Substitutions in a minibinder against Htaa

The target is Htaa from Micrococcaceae: MGFVDDDLRGATGMLWSVKGSFLDYVAAQPDSDMTQPQADFLGRPAFYFAVAPRNGGSDAPEAGSVCFSGCARFKAHDGALEATVSNPSISVGEGGTSLFIDAPGTATGRMALARLSETEKATVDGLPATIWNSVVLTMEGSDLFGGYYNPRTRLAPLAVLQEDRLKPTA

The starting minibinder has 68 residues: SKAIIEAFKGISKRGSKKFFEKLKKKKSEKVMKDVLSHAKFALENIEESDEGYENIKELISLLEKELQ

Structure prediction before any mutation:
């Protein structure tokens, strides 16, 4: 029995659209400059972040977490609207489940972006998956959008794709 | 059109001021006019009870003053 929660066990990647309305708006601007979504999830373009080795070393506050790699960047209006989601990780703790991303220039280098809840088990892209239907911006995470949205703003649902326990890697 | 409404509907008070200051710093009259048009469109299509309503009004006021 591992320490990894069943919701994260065997994670291979993460699918997330971040905030659909924000991305739709940015994508529609004449000067849009954004990472091209690599996947679809729940009828929307989504970014894929592949599972990665744990980044934090011995001092990481994210014990019991799964790390992902990749970067999704969104820019419009000459940079007046800009957000970057890099190297997300999901951590399950006594207070619940949280999403972290890179936050260069901060003391820890990481931002507790959102709280995750309302889990659902599903099949996504032919794989078992856990979906968090409630992804809610934290006070710290409001900086992702430059303060554009308040804390507690709902973000897009998030999925973690998991290994199929019945089909071992050949 | 729907993307405009949904993107502005939840704008925070802090967000509207910071967005304006960033737009002003870029000094692009074209971009400010585009944002003003989008903000006015959004305001016409949301309710006074929506979180962003008053914040959109403030953004519009700031942009109109700057564009005079």
């Amino acid at each position: 029995m591992g320490f990894v929660d069943d919701d994260l066990r065997g994670a291979t990647g993460m699918l997330w659209s971040v905030k659909g309305s924000f991305l739709d708006y940015v994508a529609a601007q004449p000067d849009s400059d954004m990472t091209q979504p690599q996947a679809d999830f729940l009828g929307r373009p989504a970014f894929y972040f592949a599972v990665a080795p744990r980044n934090g070393g011995s001092d990481a506050p994210e014990a019991g977490s799964v790390c992902f790699s990749g970067c999704a960047r969104f820019k419009a209006h000459d940079g007046a609207l800009e957000a970057t989601v890099s190297n997300p990780s999901i951590s399950v703790g006594e207070g619940g489940t949280s999403l972290f991303i890179d936050a260069p220039g901060t003391a820890t280098g990481r931002m507790a972006l959102a709280r995750l809840s309302e889990t659902e088990k599903a099949t996504v892209d032919g794989l078992p998956a856990t979906i968090w239907n409630s992804v809610v911006l934290t006070m710290e995470g409001s900086d992702l959008f430059g303060g554009y949205y308040n804390p507690r703003t709902r973000l897009a649902p998030l999925a973690v794709l998991q290994e199929d326990r019945l089909k071992p890697t050949a | 059109s729907k993307a405009i409404i949904e993107a502005f509907k939840g704008i925070s008070k802090r967000g509207s001021k910071k967005f304006f200051e960033k737009l002003k710093k870029k000094k692009s009259e074209k971009v400010m006019k585009d944002v003003l048009s989008h903000a006015k469109f959004a305001l016409e299509n949301i309710e006074e009870s929506d979180e962003g309503y008053e914040n959109i009004k403030e953004l519009i006021s700031l942009l109109e003053k700057e564009l005079q």

All structures and binding changes here come from computational prediction, and none has been measured in the lab.

The first variant, E6Q/R14L/H38L, is predicted to diminish binding sharply relative to the starting design, which remains the parent. Binder Arg14 forms a hydrogen bond with target Ser142 and a salt bridge with target Asp143, and leucine can make neither. Binder Leu38 still lies against target Tyr25 but lacks the histidine's hydrogen bond to it, while position 6 only grazes target Ser21 either way. The lost polar contacts are the likely cost.

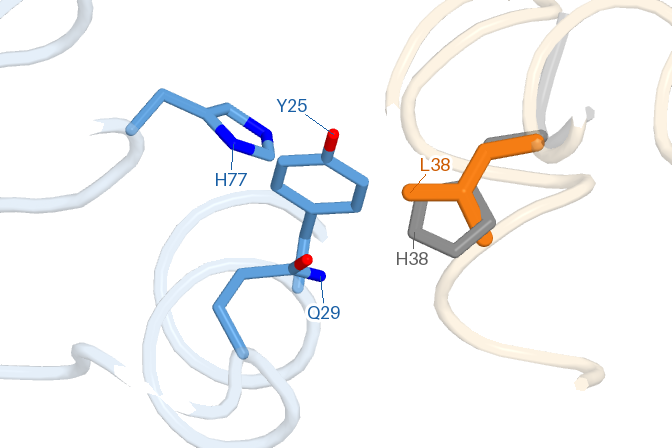
H38L is shown with the old side chain in gray, the new one in orange, and target Tyr25, Gln29 and His77 in blue. Dashes in these pictures mark polar contacts in a single prediction; the description keeps to bonds found in a majority of the models.

S12P/F19Q also greatly diminishes predicted binding, and the binder can no longer be placed reliably. In the parent, Ser12 hydrogen-bonds to the backbone of target Gly147 and Tyr148, and binder Phe19 rests against target His77, Ala80, Leu81 and Tyr148. Proline has neither a hydroxyl nor a backbone NH, and glutamine is a polar replacement for a hydrophobic ring, so either could be responsible.

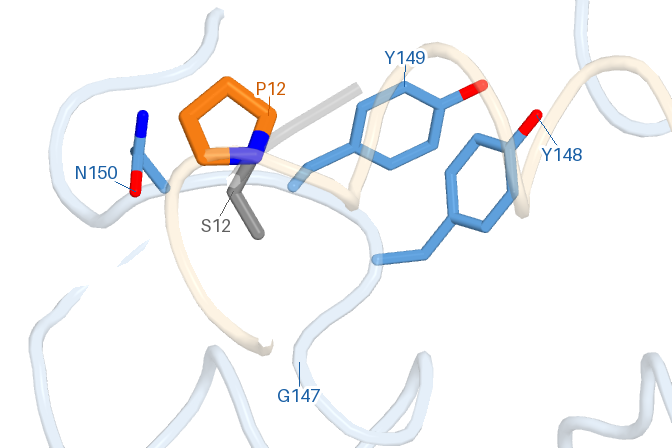
S12P is laid onto the parent's pose beside target Gly147, Tyr148, Tyr149 and Asn150.

With I11P/F19V, predicted binding is again much diminished and the binding mode is uncertain. Binder Ile11 and Phe19 both touch target Tyr148 in the parent. Proline may distort the loop that holds position 11, and valine is probably too short to cover the surface that phenylalanine spans.

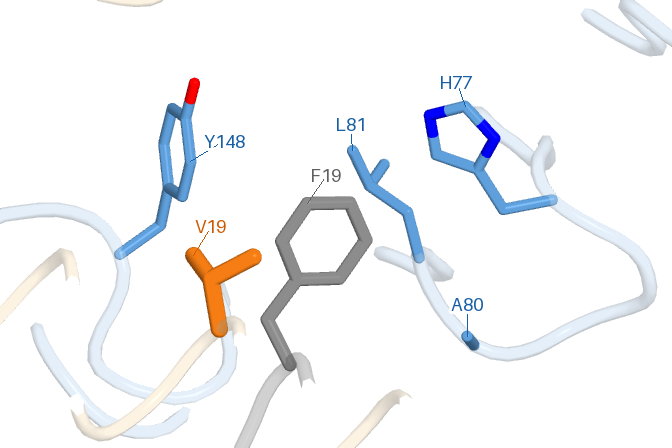
F19V appears with target His77, Ala80, Leu81 and Tyr148.

A7R/R14I is predicted to diminish binding strongly. Binder Arg7 keeps alanine's contact with target Tyr25, reaches target Leu81 and adds a hydrogen bond to target Tyr148. However, binder Ile14 gives up the bonds to target Ser142 and Asp143, and binder Phe19 loses touch with target Leu81. New contacts at one position need not make up for losses at others.

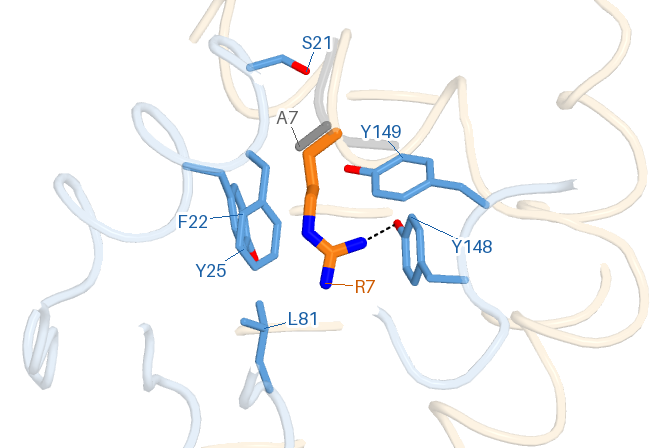
A7R is drawn among target Phe22, Tyr25, Leu81 and Tyr148.

A7V/K22R/G52D is predicted to boost binding and becomes the parent. In the binder's first helix, Val7 keeps the contact with target Tyr25 and adds nonpolar contact with target Phe22 and Tyr148. In the second helix, Arg22 lies on target Ala80 as lysine did, but also hydrogen-bonds to the backbone of target Ala80 and Gly146, a task well suited to its broad guanidinium group. Binder position 52 has no lasting target contact before or after. The gains at 7 and 22 plausibly outweigh a few losses elsewhere, including the backbone bond from binder Gly15 to target Gly147, though their separate contributions are unknown.

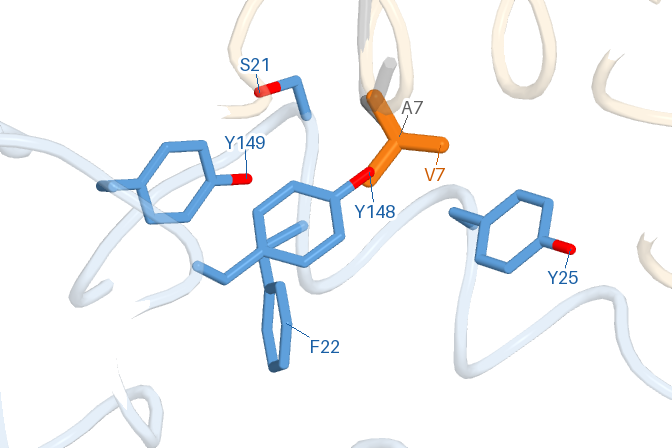
A7V is shown with target Ser21, Phe22, Tyr25, Tyr148 and Tyr149.

Against this new parent, V7M/L23Y greatly diminishes predicted binding and yields no dependable complex. Binder Val7 sits among the target's aromatic rings, and binder Leu23 meets target Ala80. Both replacements are larger, so crowding at either site is a reasonable guess.

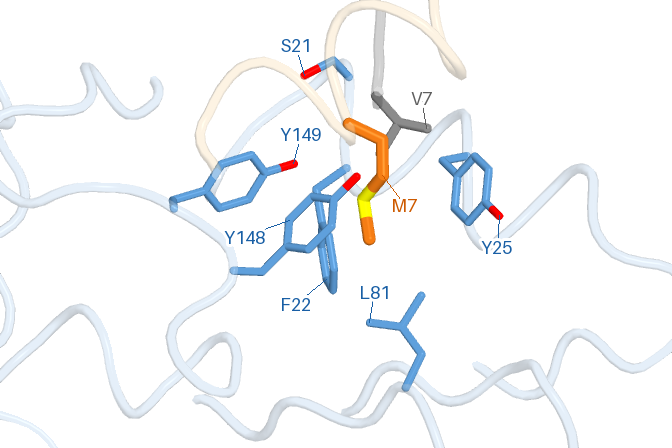
V7M appears beside target Phe22, Tyr25, Leu81 and Tyr148.

Binding is predicted to diminish steeply with F8M/G15L/F19M, whose placement is uncertain. The binder loses the ring of Phe8, which meets target Tyr25, and that of Phe19, which meets target Ala80, Leu81 and Tyr148. Flexible methionines may replace these flat surfaces poorly. Binder Gly15 lies close to target Gly147 and Tyr148, where leucine may not fit.

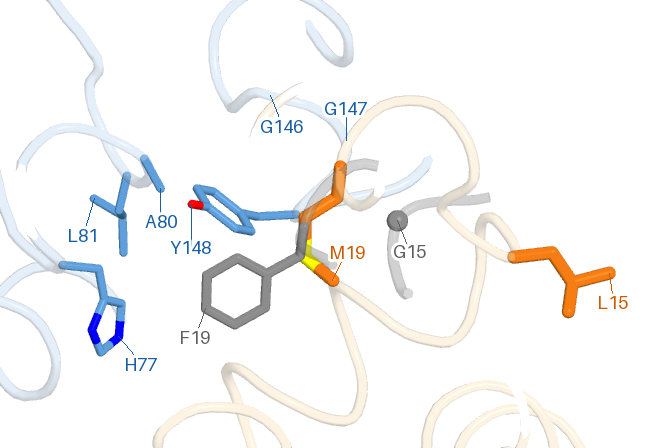
F19M and G15L are drawn with target Ala80, Leu81, Gly147 and Tyr148.

F8L/F19M/R22K likewise leaves predicted binding far weaker, with no trustworthy pose. It removes the same two binder rings and restores the lysine that lacked arginine's bonds to the backbone of target Ala80 and Gly146. Both packing and hydrogen bonding may suffer.

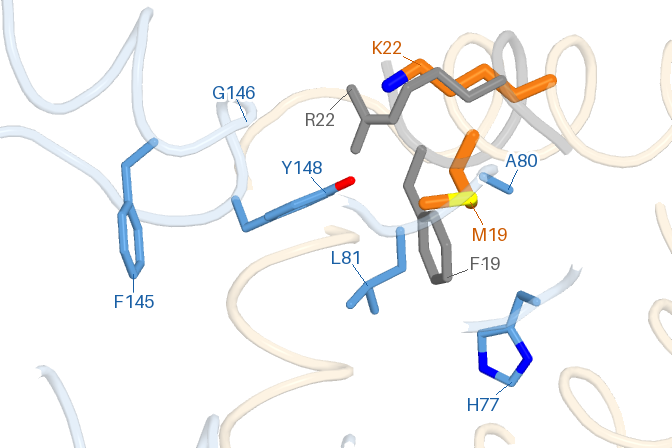
F19M and R22K are shown near target Ala80, Leu81, Gly146 and Tyr148.

For I4M/K26W, the prediction is greatly diminished binding and an unresolved binding mode. In the parent, Ile4 leans on target Tyr25, while binder Lys26 lies along target Asp78 and Gly79 and hydrogen-bonds to the Asp78 backbone. A bulky, neutral tryptophan probably suits this acidic loop less well than lysine, although the methionine may contribute too.

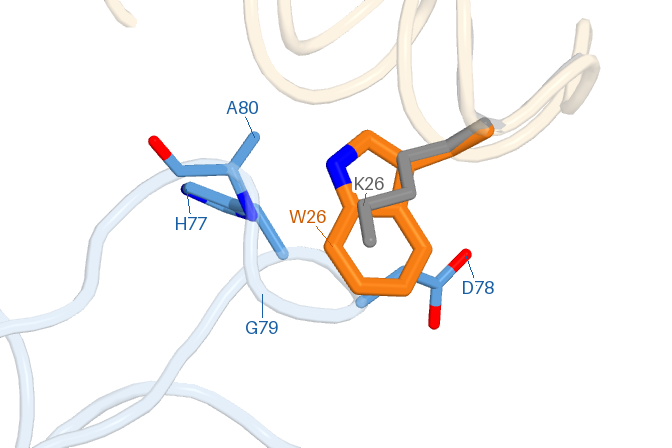
K26W is laid onto the parent's pose next to target His77, Asp78, Gly79 and Ala80.

I4K/F8L/S12D is expected to diminish binding severely, and its complex cannot be modelled with confidence. Two of the binder's hydrophobic partners for target Tyr25 change, one gaining a charge and the other losing its ring. At binder position 12, aspartate cannot donate a hydrogen bond as the serine hydroxyl can, and it may be repelled by the carbonyls of target Gly147 and Tyr148.

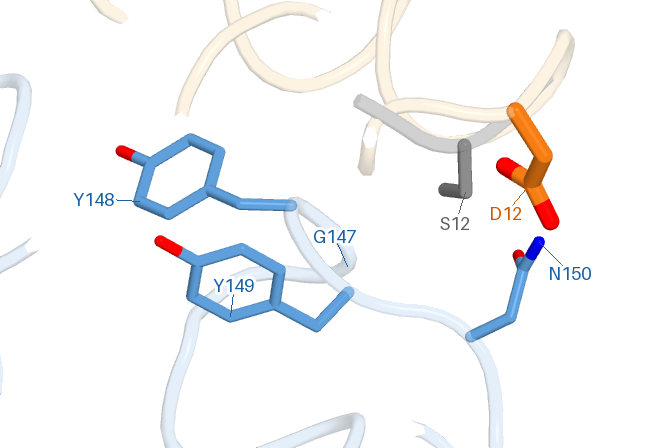
S12D appears with target Gly147, Tyr148, Tyr149 and Asn150.

Predicted binding diminishes heavily with A3V/G10L, again without a settled pose. The parent's Ala3 sits against target Asp24 and Tyr25, and its Gly10 skims target Tyr148 and Tyr149. Added bulk at these small residues may hold the first helix away from the target.

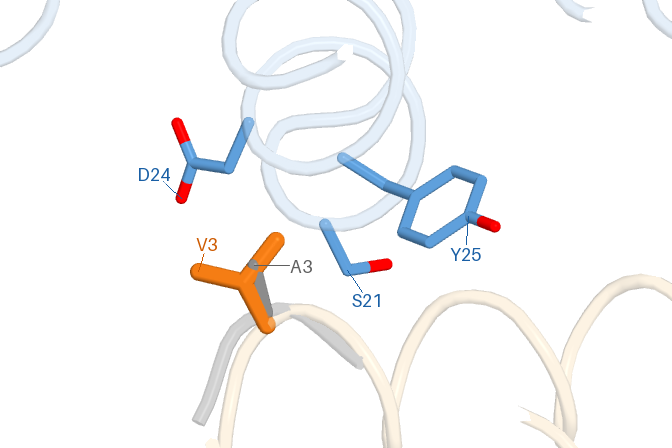
A3V is laid onto the parent's pose beside target Ser21, Asp24 and Tyr25.

E6R/F8L/K18D is predicted to diminish binding by a wide margin, and its contacts cannot be read reliably. The two charge reversals affect binder residues that only brush the target, Glu6 at target Ser21 and Lys18 at target Gly146 and Gly147. Those contacts explain little, which makes the loss of the binder's Phe8 ring a suspect, though an unproven one.

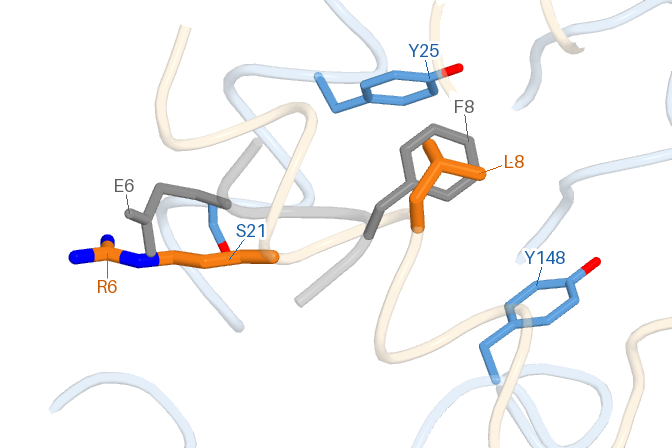
F8L and E6R are drawn with target Ser21, Tyr25 and Tyr148.

E6L/F19W strongly diminishes predicted binding. Binder Leu6 settles against target Ser21, and binder Trp19 adds a hydrogen bond to the backbone of target Ala80 but loses phenylalanine's contact with target Tyr148. That tyrosine also loses its packing with binder Val7 and a hydrogen bond from binder Ser12, and binder Phe8 parts from target Tyr25. Despite new backbone bonds to target Tyr149 and Asn150, the fit around Tyr25 and Tyr148 seems to loosen, perhaps because of the larger ring.

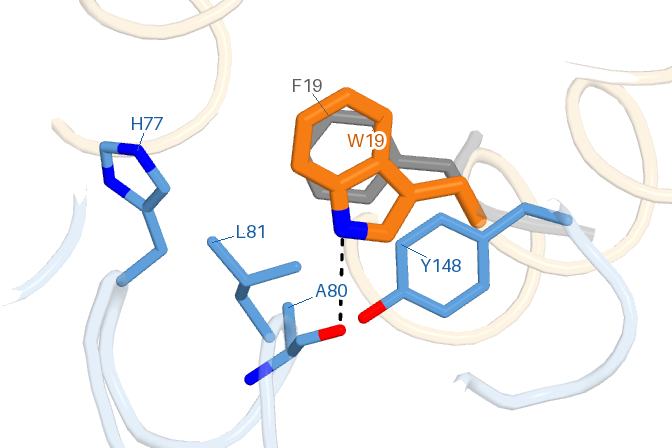
F19W is shown among target His77, Ala80, Leu81 and Tyr148.

F8Y/D52G boosts predicted binding and is carried forward as the parent. Binder Tyr8 preserves the ring contact with target Tyr25 and adds a hydrogen bond to it. Binder position 52 returns to glycine and still makes no steady contact. Elsewhere, binder Val7 trades target Phe22 for Ser21, and binder Arg14 shows the salt bridge to target Asp143 seen in the starting design. The new hydroxyl is the likeliest explanation, but the two substitutions are not tested apart.

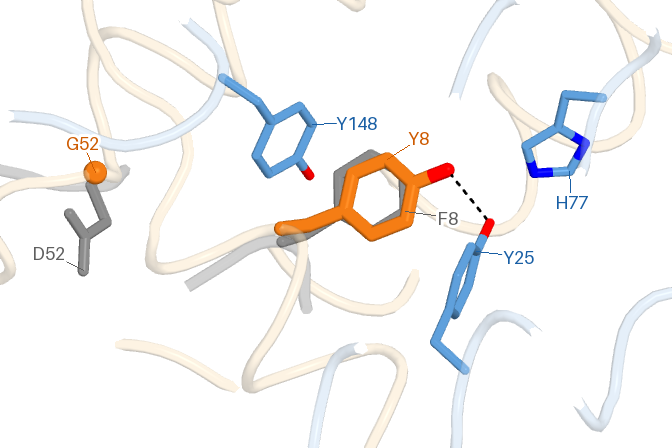
F8Y and D52G are shown, along with target Tyr25, His77 and Tyr148.

Compared with that parent, V7L/R14L/L23N is predicted to diminish binding greatly, leaving the binder's position in doubt. Leucine at binder position 14 cannot keep the polar bonds to target Ser142 and Asp143, and asparagine at 23 offers a polar group to nonpolar target Ala80. Binder Leu7 may also be too long for the space that valine occupies.

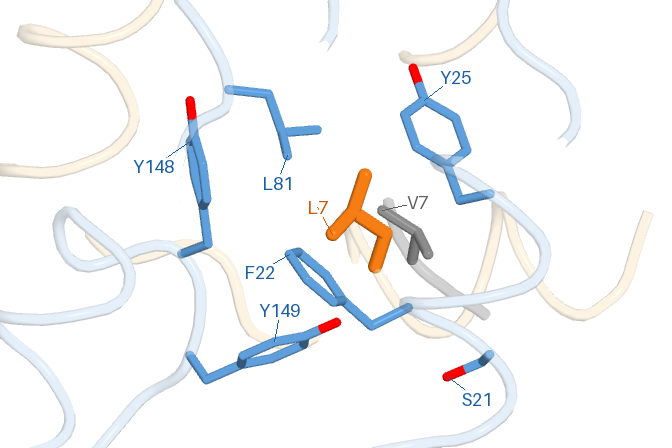
V7L appears near target Ser21, Phe22, Tyr25 and Tyr148.

With Y8L/K26R, predicted binding is far below the parent's. Binder Arg26 keeps lysine's contacts with target Asp78 and adds packing and a backbone hydrogen bond at target Gly79. Binder Leu8, however, loses target Tyr25 altogether and only grazes target Tyr148. Binder Ser12 also slips from target Tyr149 and Asn150, and binder Arg22 loses its bond to target Gly146. The result fits a need for a ring at position 8, without clearing Arg26.

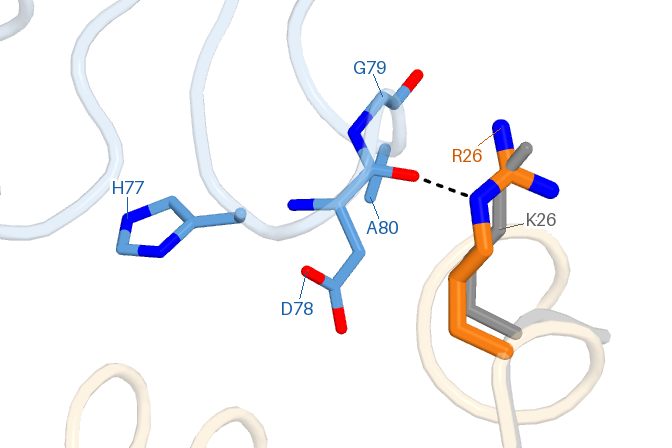
K26R is drawn beside target His77, Asp78, Gly79 and Ala80.

S12N/H38F is predicted to diminish binding sharply and gives no reliable arrangement. Asparagine may be too long to reproduce the bonds from binder Ser12 to the backbone of target Gly147 and Tyr148. Phenylalanine keeps a ring at binder position 38 but cannot make histidine's hydrogen bond to target Tyr25.

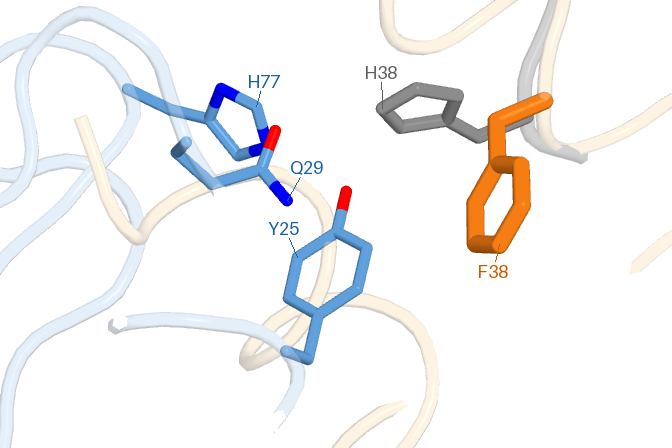
H38F is laid onto the parent's pose with target Tyr25, Gln29 and His77.

The design with the best predicted binding has a confidently modelled interface and differs from the start by A7V/F8Y/K22R: SKAIIEVYKGISKRGSKKFFERLKKKKSEKVMKDVLSHAKFALENIEESDEGYENIKELISLLEKELQ

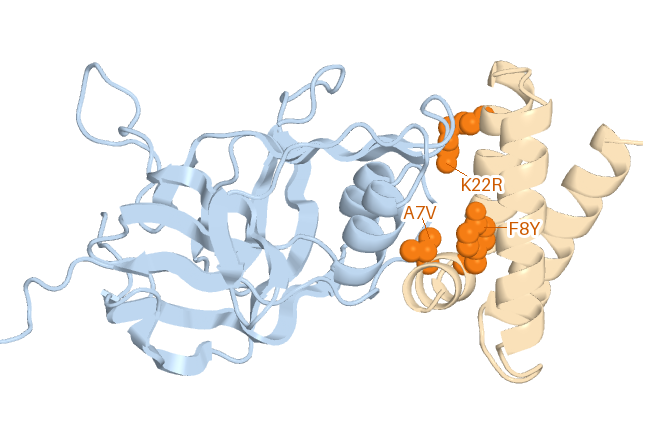
The whole final complex shows the target in pale blue and the binder in pale orange, with the side chains that differ from the start as orange spheres.

The predictions favor a binder that surrounds target Tyr25 and Tyr148. Around Tyr25, they favor nonpolar binder residues of modest size (Ala3, Ile4 and Val7) together with rings that can hydrogen-bond (Tyr8 and His38). Target Tyr148 is met by binder Val7, Ile11 and Phe19, and that phenylalanine also reaches target Ala80 and Leu81. Binder Leu23 adds nonpolar contact at target Ala80, as do binder Val31 and Val35 at target His77.

The favored polar contacts rely largely on the target's exposed backbone. A small serine at binder position 12 bonds to target Gly147 and Tyr148, arginine at 22 to target Ala80 and Gly146, and lysine at 26 to target Asp78. Binder Arg14 supplies a positive partner for target Ser142 and Asp143.

The predictions disfavor variants that remove the ring at binder position 8, replace Ser12 or Phe19, make 14 or 38 nonpolar, exceed valine's size at 7, or add bulk at 3, 10 or 15. Because every variant combines substitutions, these preferences are inferences, firmest where the pattern recurs, as at positions 8 and 19.